# Side-chain swaps in a nanobody against a DUF2922 protein

The target is a DUF2922 domain-containing protein from Lactobacillus: MNKVLKLIFNNSKGKTSVITLHNPKSVDADTAKAAMQKIIDANIFDNAEINPYATIVGAKYYETQSTPIFDAE

The starting nanobody, numbered sequentially along its chain: QVQLQESGGGLVQPGGSLRLSCTASESLDSLIFVGWYRQISGKERELVARIDISGDRTDYSDSVKGRFTITRDNTKNTVYLQMNSLKRGDTAVYYCNAVRLTDDGLRSIWGQGTQVTVSS

Modelled complex:
Amino acid sequence: MNKVLKLIFNNSKGKTSVITLHNPKSVDADTAKAAMQKIIDANIFDNAEINPYATIVGAKYYETQSTPIFDAE
Amino acid sequence: QVQLQESGGGLVQPGGSLRLSCTASESLDSLIFVGWYRQISGKERELVARIDISGDRTDYSDSVKGRFTITRDNTKNTVYLQMNSLKRGDTAVYYCNAVRLTDDGLRSIWGQGTQVTVSS
Repeated sequence: MNKVLKLIFNNSKGKTSVITLHNPKSVDADTAKAAMQKIIDANIFDNAEINPYATIVGAKYYETQSTPIFDAE
Repeated sequence: QVQLQESGGGLVQPGGSLRLSCTASESLDSLIFVGWYRQISGKERELVARIDISGDRTDYSDSVKGRFTITRDNTKNTVYLQMNSLKRGDTAVYYCNAVRLTDDGLRSIWGQGTQVTVSS
């Protein structure tokens, strides 16, 4: 079972930009939102033509699971 | 706790090259950003280069653009800084930095630093 946390932003051109974290810690909504706001406020790509982290869209966990039907021997 | 181990510093002549390595004690995919800062003697620590692990986006300070390249190797949990065309003004202690999200927020982790000296 693979679980990732996606932190979803809009970039400075209004398009979606996503941070995907593998093996994420369990975080509540307030913690995730505060972390995302700190990323925006730090302006860490201020030399880039497009700021990838301009506004918050949301944060989601994604889980995927595969159940084998058969495996070749 | 994530720990960062730097290596690759040393003495080099102007125009020379060095590659710095920063190895994390956990998978890079658990980190948001990894980068390099430097402290030139008598000055504040400044950003050199940073990589957004999830998106492979990079950022460089103006003073190193075109000369330094940040890359990563997930299989070795290592981020590299290739420093070419080194100048005497690049002499500094270089620090690896990582940012991760914990259950109580963003946490910044620093290495102990590696000295780069550019001198003839």

All structures and binding outcomes here are computed predictions, not lab measurements.

## T58V and R100A

Do T58V and R100A help or hurt? They help, the prediction says. In the binder's CDR3, R100 sits near the target's K25, another positive charge, and alanine removes that pairing. In CDR2, T58 only grazes the target's F45, and valine makes no steady contact. The binder's D59 also loses its proximity to the target's D46. Less repulsion is a plausible reason for the gain, though neither swap is tested alone. Both carry forward as the running best.

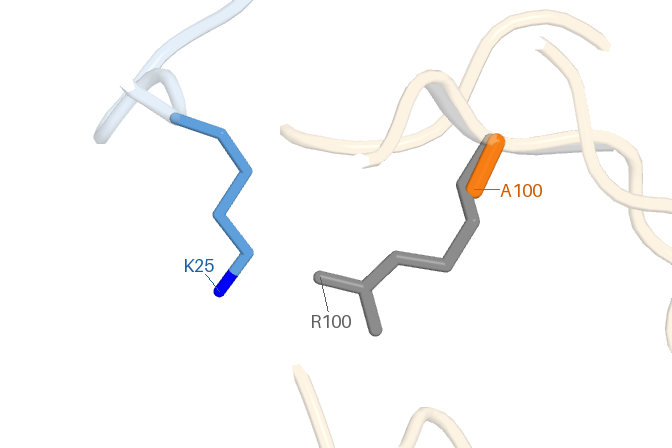
R100A beside the target's K25, with the old side chain gray, the new one orange and target residues blue. Throughout, dashed lines are the polar contacts of just the one model drawn; the text counts only contacts that most of the models share.

## S30G, F33Y and T102I

What's the binding outcome of S30G, F33Y and T102I? A large predicted reduction, with no reliable pose. The binder's S30 and T102 make only light contact, but F33, in CDR1, packs against the target's I39, I44 and Y53. Tyrosine's hydroxyl may suit that greasy patch poorly, and glycine may loosen CDR1, but the causes can't be separated.

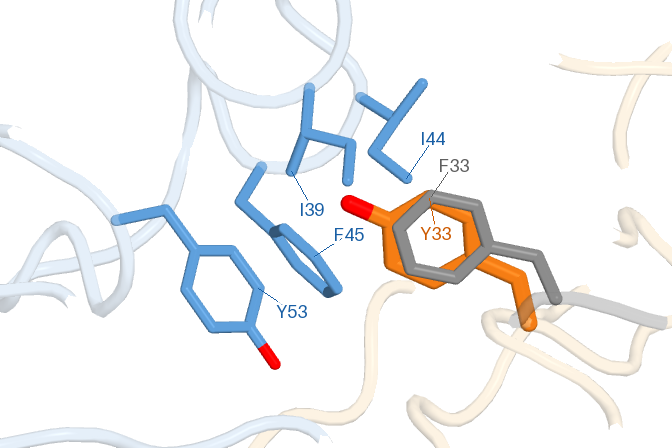
F33Y with the target's I39, I44, F45 and Y53.

## D29S and D52S

Do D29S and D52S make the binder less effective? Yes, predicted binding falls. At binder position 29, serine keeps both the packing and the backbone-to-backbone hydrogen bond with the target's H22. At 52, in CDR2, it still hydrogen bonds to the target's Y53 but no longer packs on that ring or on F45. The smaller side chain probably covers too little of this aromatic pair.

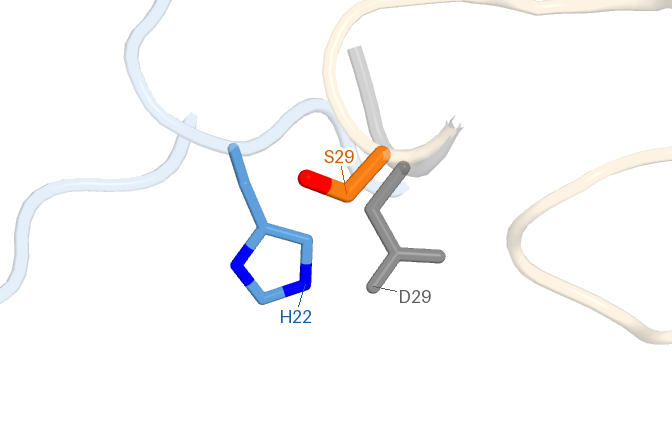
D29S next to the target's H22.

## L31D and L106V

Would a variant with L31D and L106V bind better or worse than the running best? Far worse, by prediction, and it finds no dependable pose. The binder's L106, in CDR3, lies against A35, K38 and I39 on a target helix, which the shorter valine may struggle to reach. L31 only brushes the target's L21, but aspartate would put a charge near that hydrophobic residue. Either swap could be responsible.

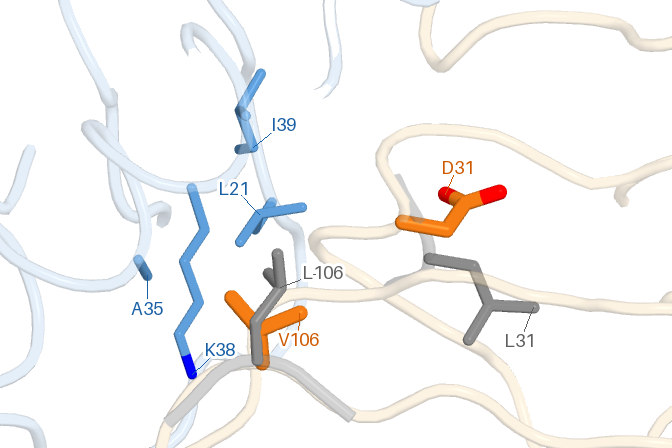
L106V and L31D laid onto the earlier design's pose, with the target's L21, A35, K38 and I39.

## R57L and G105S

Is binding enhanced by R57L and G105S? No, it is predicted to diminish. Leucine at binder position 57 packs on the target's F45 and P52 as arginine does, and position 105 still just skims the target's T31.

The differences lie nearby. The binder's D52 loses its hold on the target's Y53, S54 stops packing on the target's I19, and D59 again approaches the like-charged target D46. New contacts, from binder I53 to target L21 and binder D59 to target N47, apparently don't compensate. Arginine may help keep CDR2 in place.

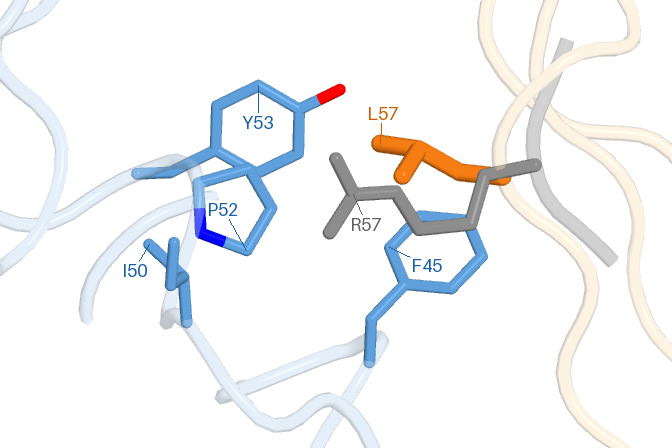
R57L among the target's F45, I50, P52 and Y53.

## D52I and D59N

Do D52I and D59N help or hurt? Neither, as modelled. Isoleucine at binder position 52 gives up the hydrogen bond to the target's Y53 but packs on I44, F45 and Y53. Asparagine at 59 stays on the target's F45 and adds a hydrogen bond to the I44 backbone. These gains may offset the lost bond, and the running best is unchanged.

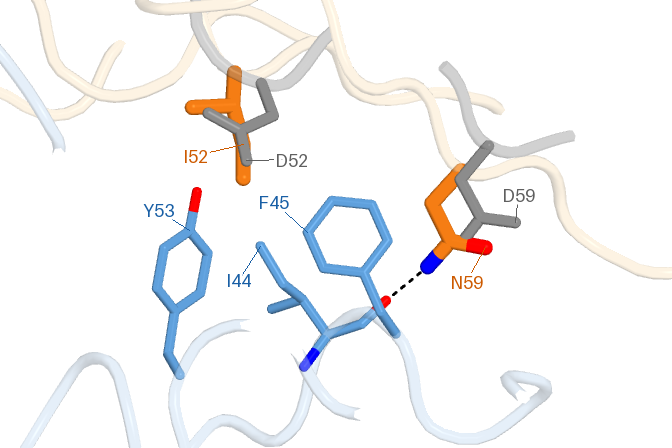
D52I and D59N with the target's I44, F45 and Y53.

## I32Y, T102E and D103H

What happens to binding with I32Y, T102E and D103H? The prediction drops sharply, leaving no trustworthy pose. The binder's I32 nestles against the target's I19, L21 and I39, where a tyrosine ring may be too bulky. The two CDR3 positions touch the target only lightly, so I32Y is the likeliest cause, though an unproven one.

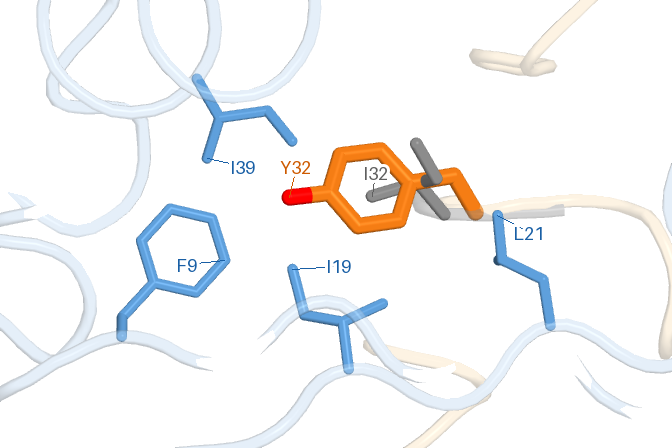
I32Y with the target's F9, I19, L21 and I39.

## L31Q, R50Y and D103E

Do L31Q, R50Y and D103E weaken the binder? Yes, they are predicted to. On the target, glutamine 31 still grazes L21, tyrosine 50 packs on I44 as arginine does, and glutamate 103 stays loosely beside K25, S26, V27 and T31. The binder's framework Y60 even gains a backbone hydrogen bond to the target's N47. The contacts don't explain this loss.

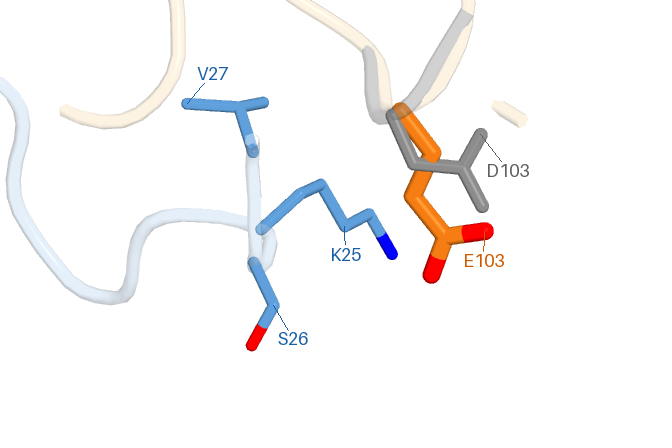
D103E near the target's K25, S26 and V27.

## G55I and D103E

How does a variant with G55I and D103E compare with the running best? Better: predicted binding improves. Glycine at binder position 55, in CDR2, has no steady contact, whereas isoleucine packs on the nonpolar ring of the target's P52. The binder's R57 leaves that proline and hydrogen bonds to the backbone of the target's I50, while D52 stops packing on the target's F45.

D103E again leaves its light contacts unchanged, so the CDR2 rearrangement is the more likely source of the gain. Both swaps join the running best.

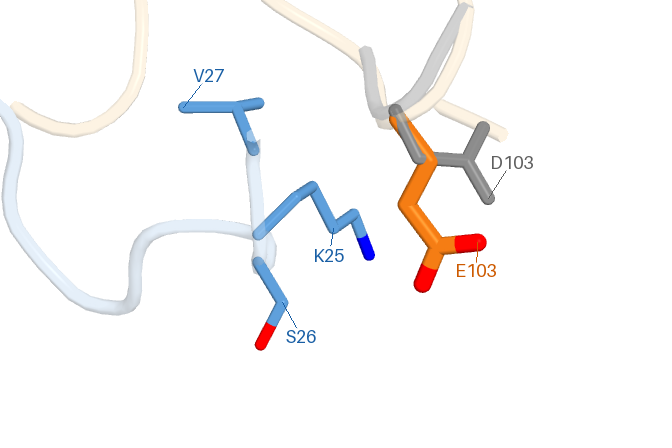
D103E alongside the target's K25, S26 and V27.

## S54D, T102G and E103Y

Is binding enhanced by S54D, T102G and E103Y? No, it is greatly diminished in the prediction. Aspartate at binder position 54 keeps serine's packing on the target's I19 and its hydrogen bond to the T20 backbone, and adds packing on T20. Tyrosine 103 packs on the target's K25, while glycine 102 stays peripheral.

However, the binder's R57 trades its bond to the target's I50 for packing on P52, and L101 loses the target's L7. A charge pressed against the target's strand may be costly, but the contacts don't clearly account for so large a fall.

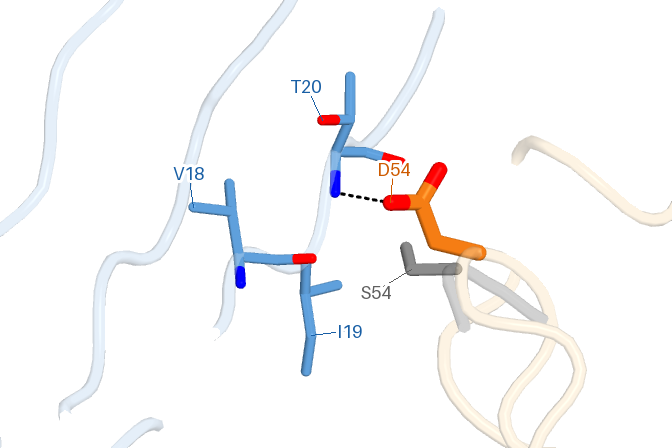
S54D against the target's V18, I19 and T20.

## S54Y, I55E and E103R

Do S54Y, I55E and E103R help or hurt? They hurt predicted binding badly. Tyrosine 54 packs on the target's T20 and H22 but loses serine's hydrogen bond and I19 contact. Glutamate 55 leaves the target's P52, and arginine 103 remains marginal. The binder's I32, D52 and R57 also lose contacts with the target's I39, Y53 and I50, respectively. Added bulk and charge seem to unseat CDR2.

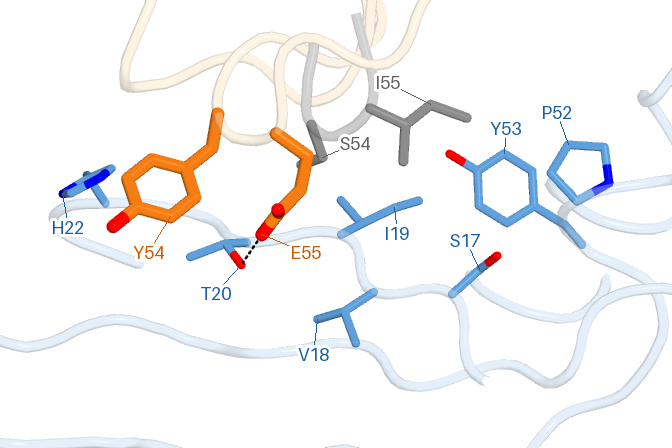
S54Y and I55E with the target's S17 to T20, H22, P52 and Y53.

## S54G and D59E

What's the binding outcome of S54G and D59E? A steep computed reduction. Glycine at binder position 54 loses both the packing on the target's I19 and the hydrogen bond to T20, and merely brushes V18. The longer glutamate at 59 shifts from the target's F45 to I44. Losing serine's grip on the strand is a likely contributor.

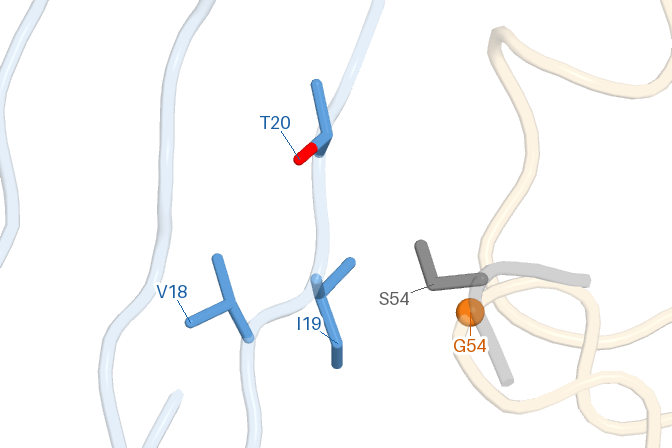
S54G beside the target's V18, I19 and T20.

## S30R, R50K and L101D

Do S30R, R50K and L101D make the binder less effective? Yes, far less by prediction, and no convincing pose emerges. The binder's S30 and R50 make only glancing contact in the running best. L101, in CDR3, packs on the target's L7, L21 and V27, a hydrophobic cluster with no charged partner for aspartate. That mismatch is the obvious suspect, though it isn't isolated.

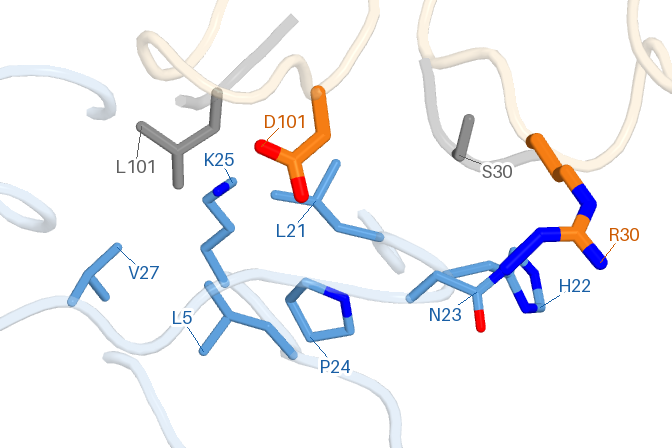
L101D and S30R with the target's L5, L21 to K25, and V27.

## I32T and F33M

Would a variant with I32T and F33M bind better or worse? Much worse, the model predicts, and in a different pose. Isoleucine 32 reaches the target's I19, L21 and I39, while the smaller, more polar threonine keeps only I19. Phenylalanine 33 packs on the target's I39 and Y53, while methionine lies on P52 and Y53. Both let go of I39, suggesting that this CDR1 pair helps set the binder's orientation.

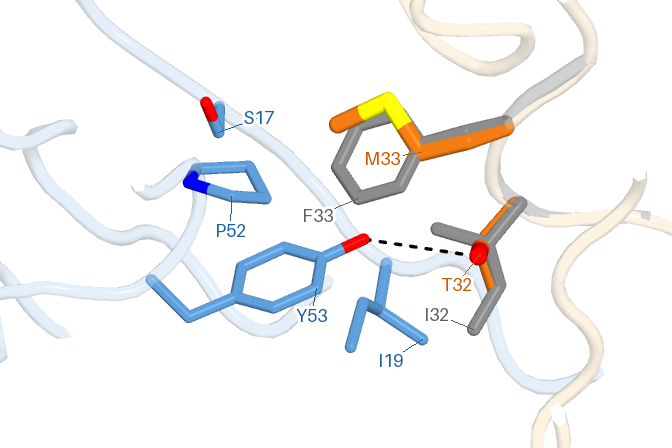
I32T and F33M, with the old binder laid onto the new pose, near the target's S17, I19, P52 and Y53.

## T102V and D104N

Is binding enhanced by T102V and D104N? No, the prediction is essentially unaltered. Both CDR3 swaps preserve side-chain size and the same faint contacts: 102 with the target's K25, V27 and T31, and 104 with T31. Neither the hydroxyl nor the charge appears important, and the running best stays.

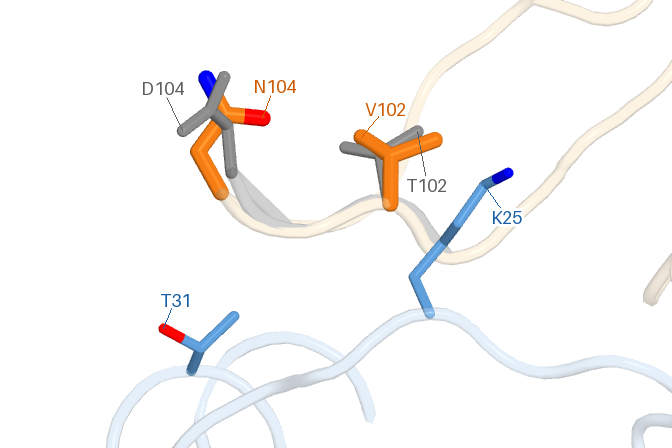
T102V and D104N near the target's K25 and T31.

## S30Y, R50I and D104M

Do S30Y, R50I and D104M help or hurt? They hurt, by a wide predicted margin. Tyrosine 30 packs on the target's N23 and hydrogen bonds to it, isoleucine 50 packs more firmly on the target's I44, and methionine 104 still only skims the target's T31. But the binder's D29 loses its backbone bond to the target's H22, and L101 loses the target's L7. The large tyrosine may pull CDR1 off the strand.

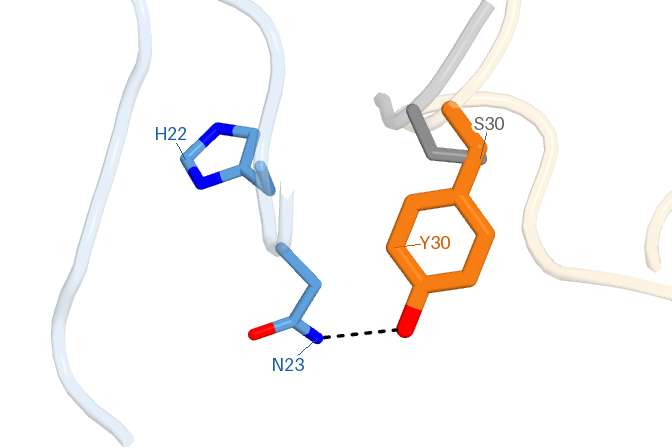
S30Y with the target's H22 and N23.

## D29L, T102G and S108D

What do D29L, T102G and S108D do to binding? They bring a predicted improvement. Leucine at binder position 29 keeps the backbone hydrogen bond and packing with the target's H22, and may suit the face of its ring better than aspartate. Glycine 102 keeps the same light contacts, and position 108 has no steady contact before or after.

The binder's L101 loses the target's L7 here too, so that contact looks dispensable. The contacts give no clear reason for the gain, but all three swaps enter the running best.

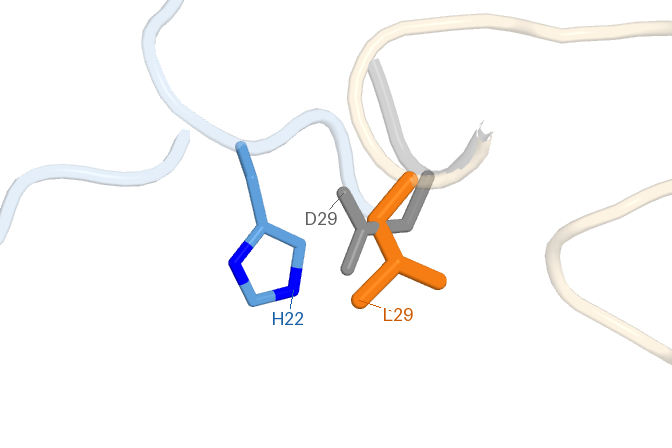
D29L against the target's H22.

## F33A and D52S

Do F33A and D52S weaken the binder? Yes, severely in the prediction. The binder's F33 and D52 both pack on the target's Y53, and D52 also hydrogen bonds to it. Alanine makes no steady contact, and serine packs on the target's F45 instead. The binder's I32 and D59 also lose the target's I39 and F45, respectively. Shrinking both residues probably strips away the support around Y53.

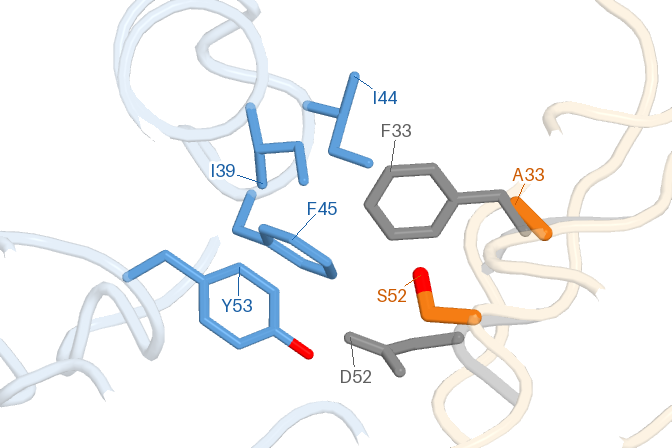
D52S and F33A with the target's I39, I44, F45 and Y53.

## S30L and S54L

Would a variant with S30L and S54L bind better or worse than the running best? Far worse, as computed, with no credible pose. The binder's S30 lightly touches the target's L21 and H22, while S54 packs on I19 and hydrogen bonds to the T20 backbone. Leucine is bulkier and its side chain cannot form that bond. Every variant that replaces either serine fares much worse, though always with other swaps alongside.

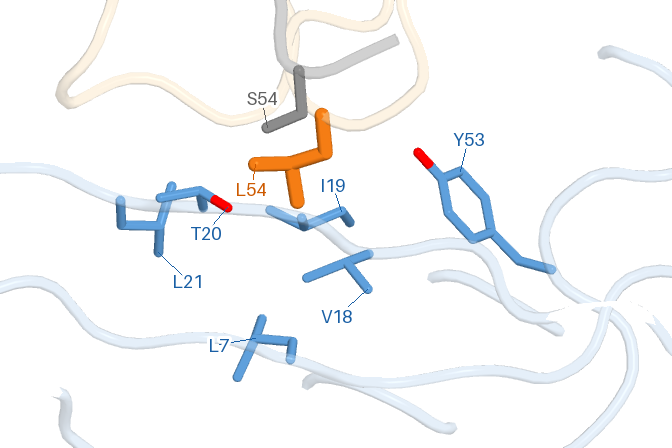
S54L laid onto the earlier design's pose, with the target's L7, V18 to L21, and Y53.

## What this target wants

The best design overall carries D29L, G55I, T58V, R100A, T102G, D103E and S108D: QVQLQESGGGLVQPGGSLRLSCTASESLLSLIFVGWYRQISGKERELVARIDISIDRVDYSDSVKGRFTITRDNTKNTVYLQMNSLKRGDTAVYYCNAVALGEDGLRDIWGQGTQVTVSS

Its modelled interface is confident, and it is predicted to bind far better than the start.

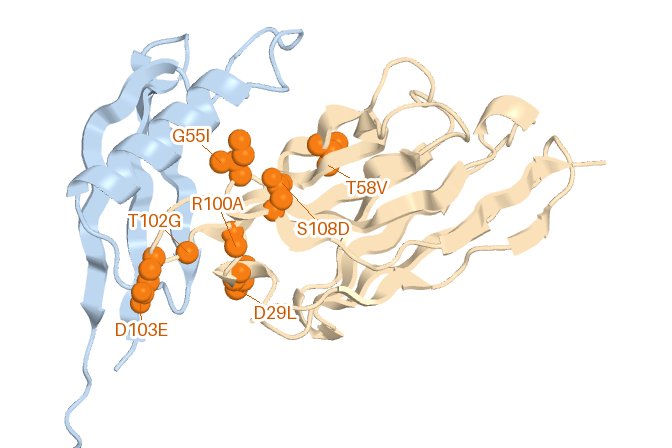
The final complex, with the target pale blue, the binder pale orange and side chains that differ from the start as orange spheres.

The predictions favor hydrophobic side chains at the core: binder I32 on the target's I19, L21 and I39, F33 on Y53, L101 on L21 and V27, and L106 on the helix at A35, K38 and I39. Variants that shrink, enlarge or add polarity to these residues all do poorly, though the swaps come in groups.

Along the target's strand, they favor a backbone hydrogen bond from binder position 29 to H22, with leucine fitting well, and small serines at 30 and 54, the latter bonding to the T20 backbone.

On the target's loop from I44 to Y53, they favor binder I55 against P52, R57 bonding to the I50 backbone, R50 on I44 and D59 on F45. Binder position 52 needs enough side chain to cover the target's Y53: aspartate serves, as does isoleucine when paired with D59N, while both serine variants fall short.

Binder positions 102 to 104 appear more forgiving, at least of modest swaps. The predictions argue against a positive charge at 100 near the target's K25, charges on the hydrophobic patches, and new edge contacts that come at the expense of the hydrogen bonds to the target's backbone.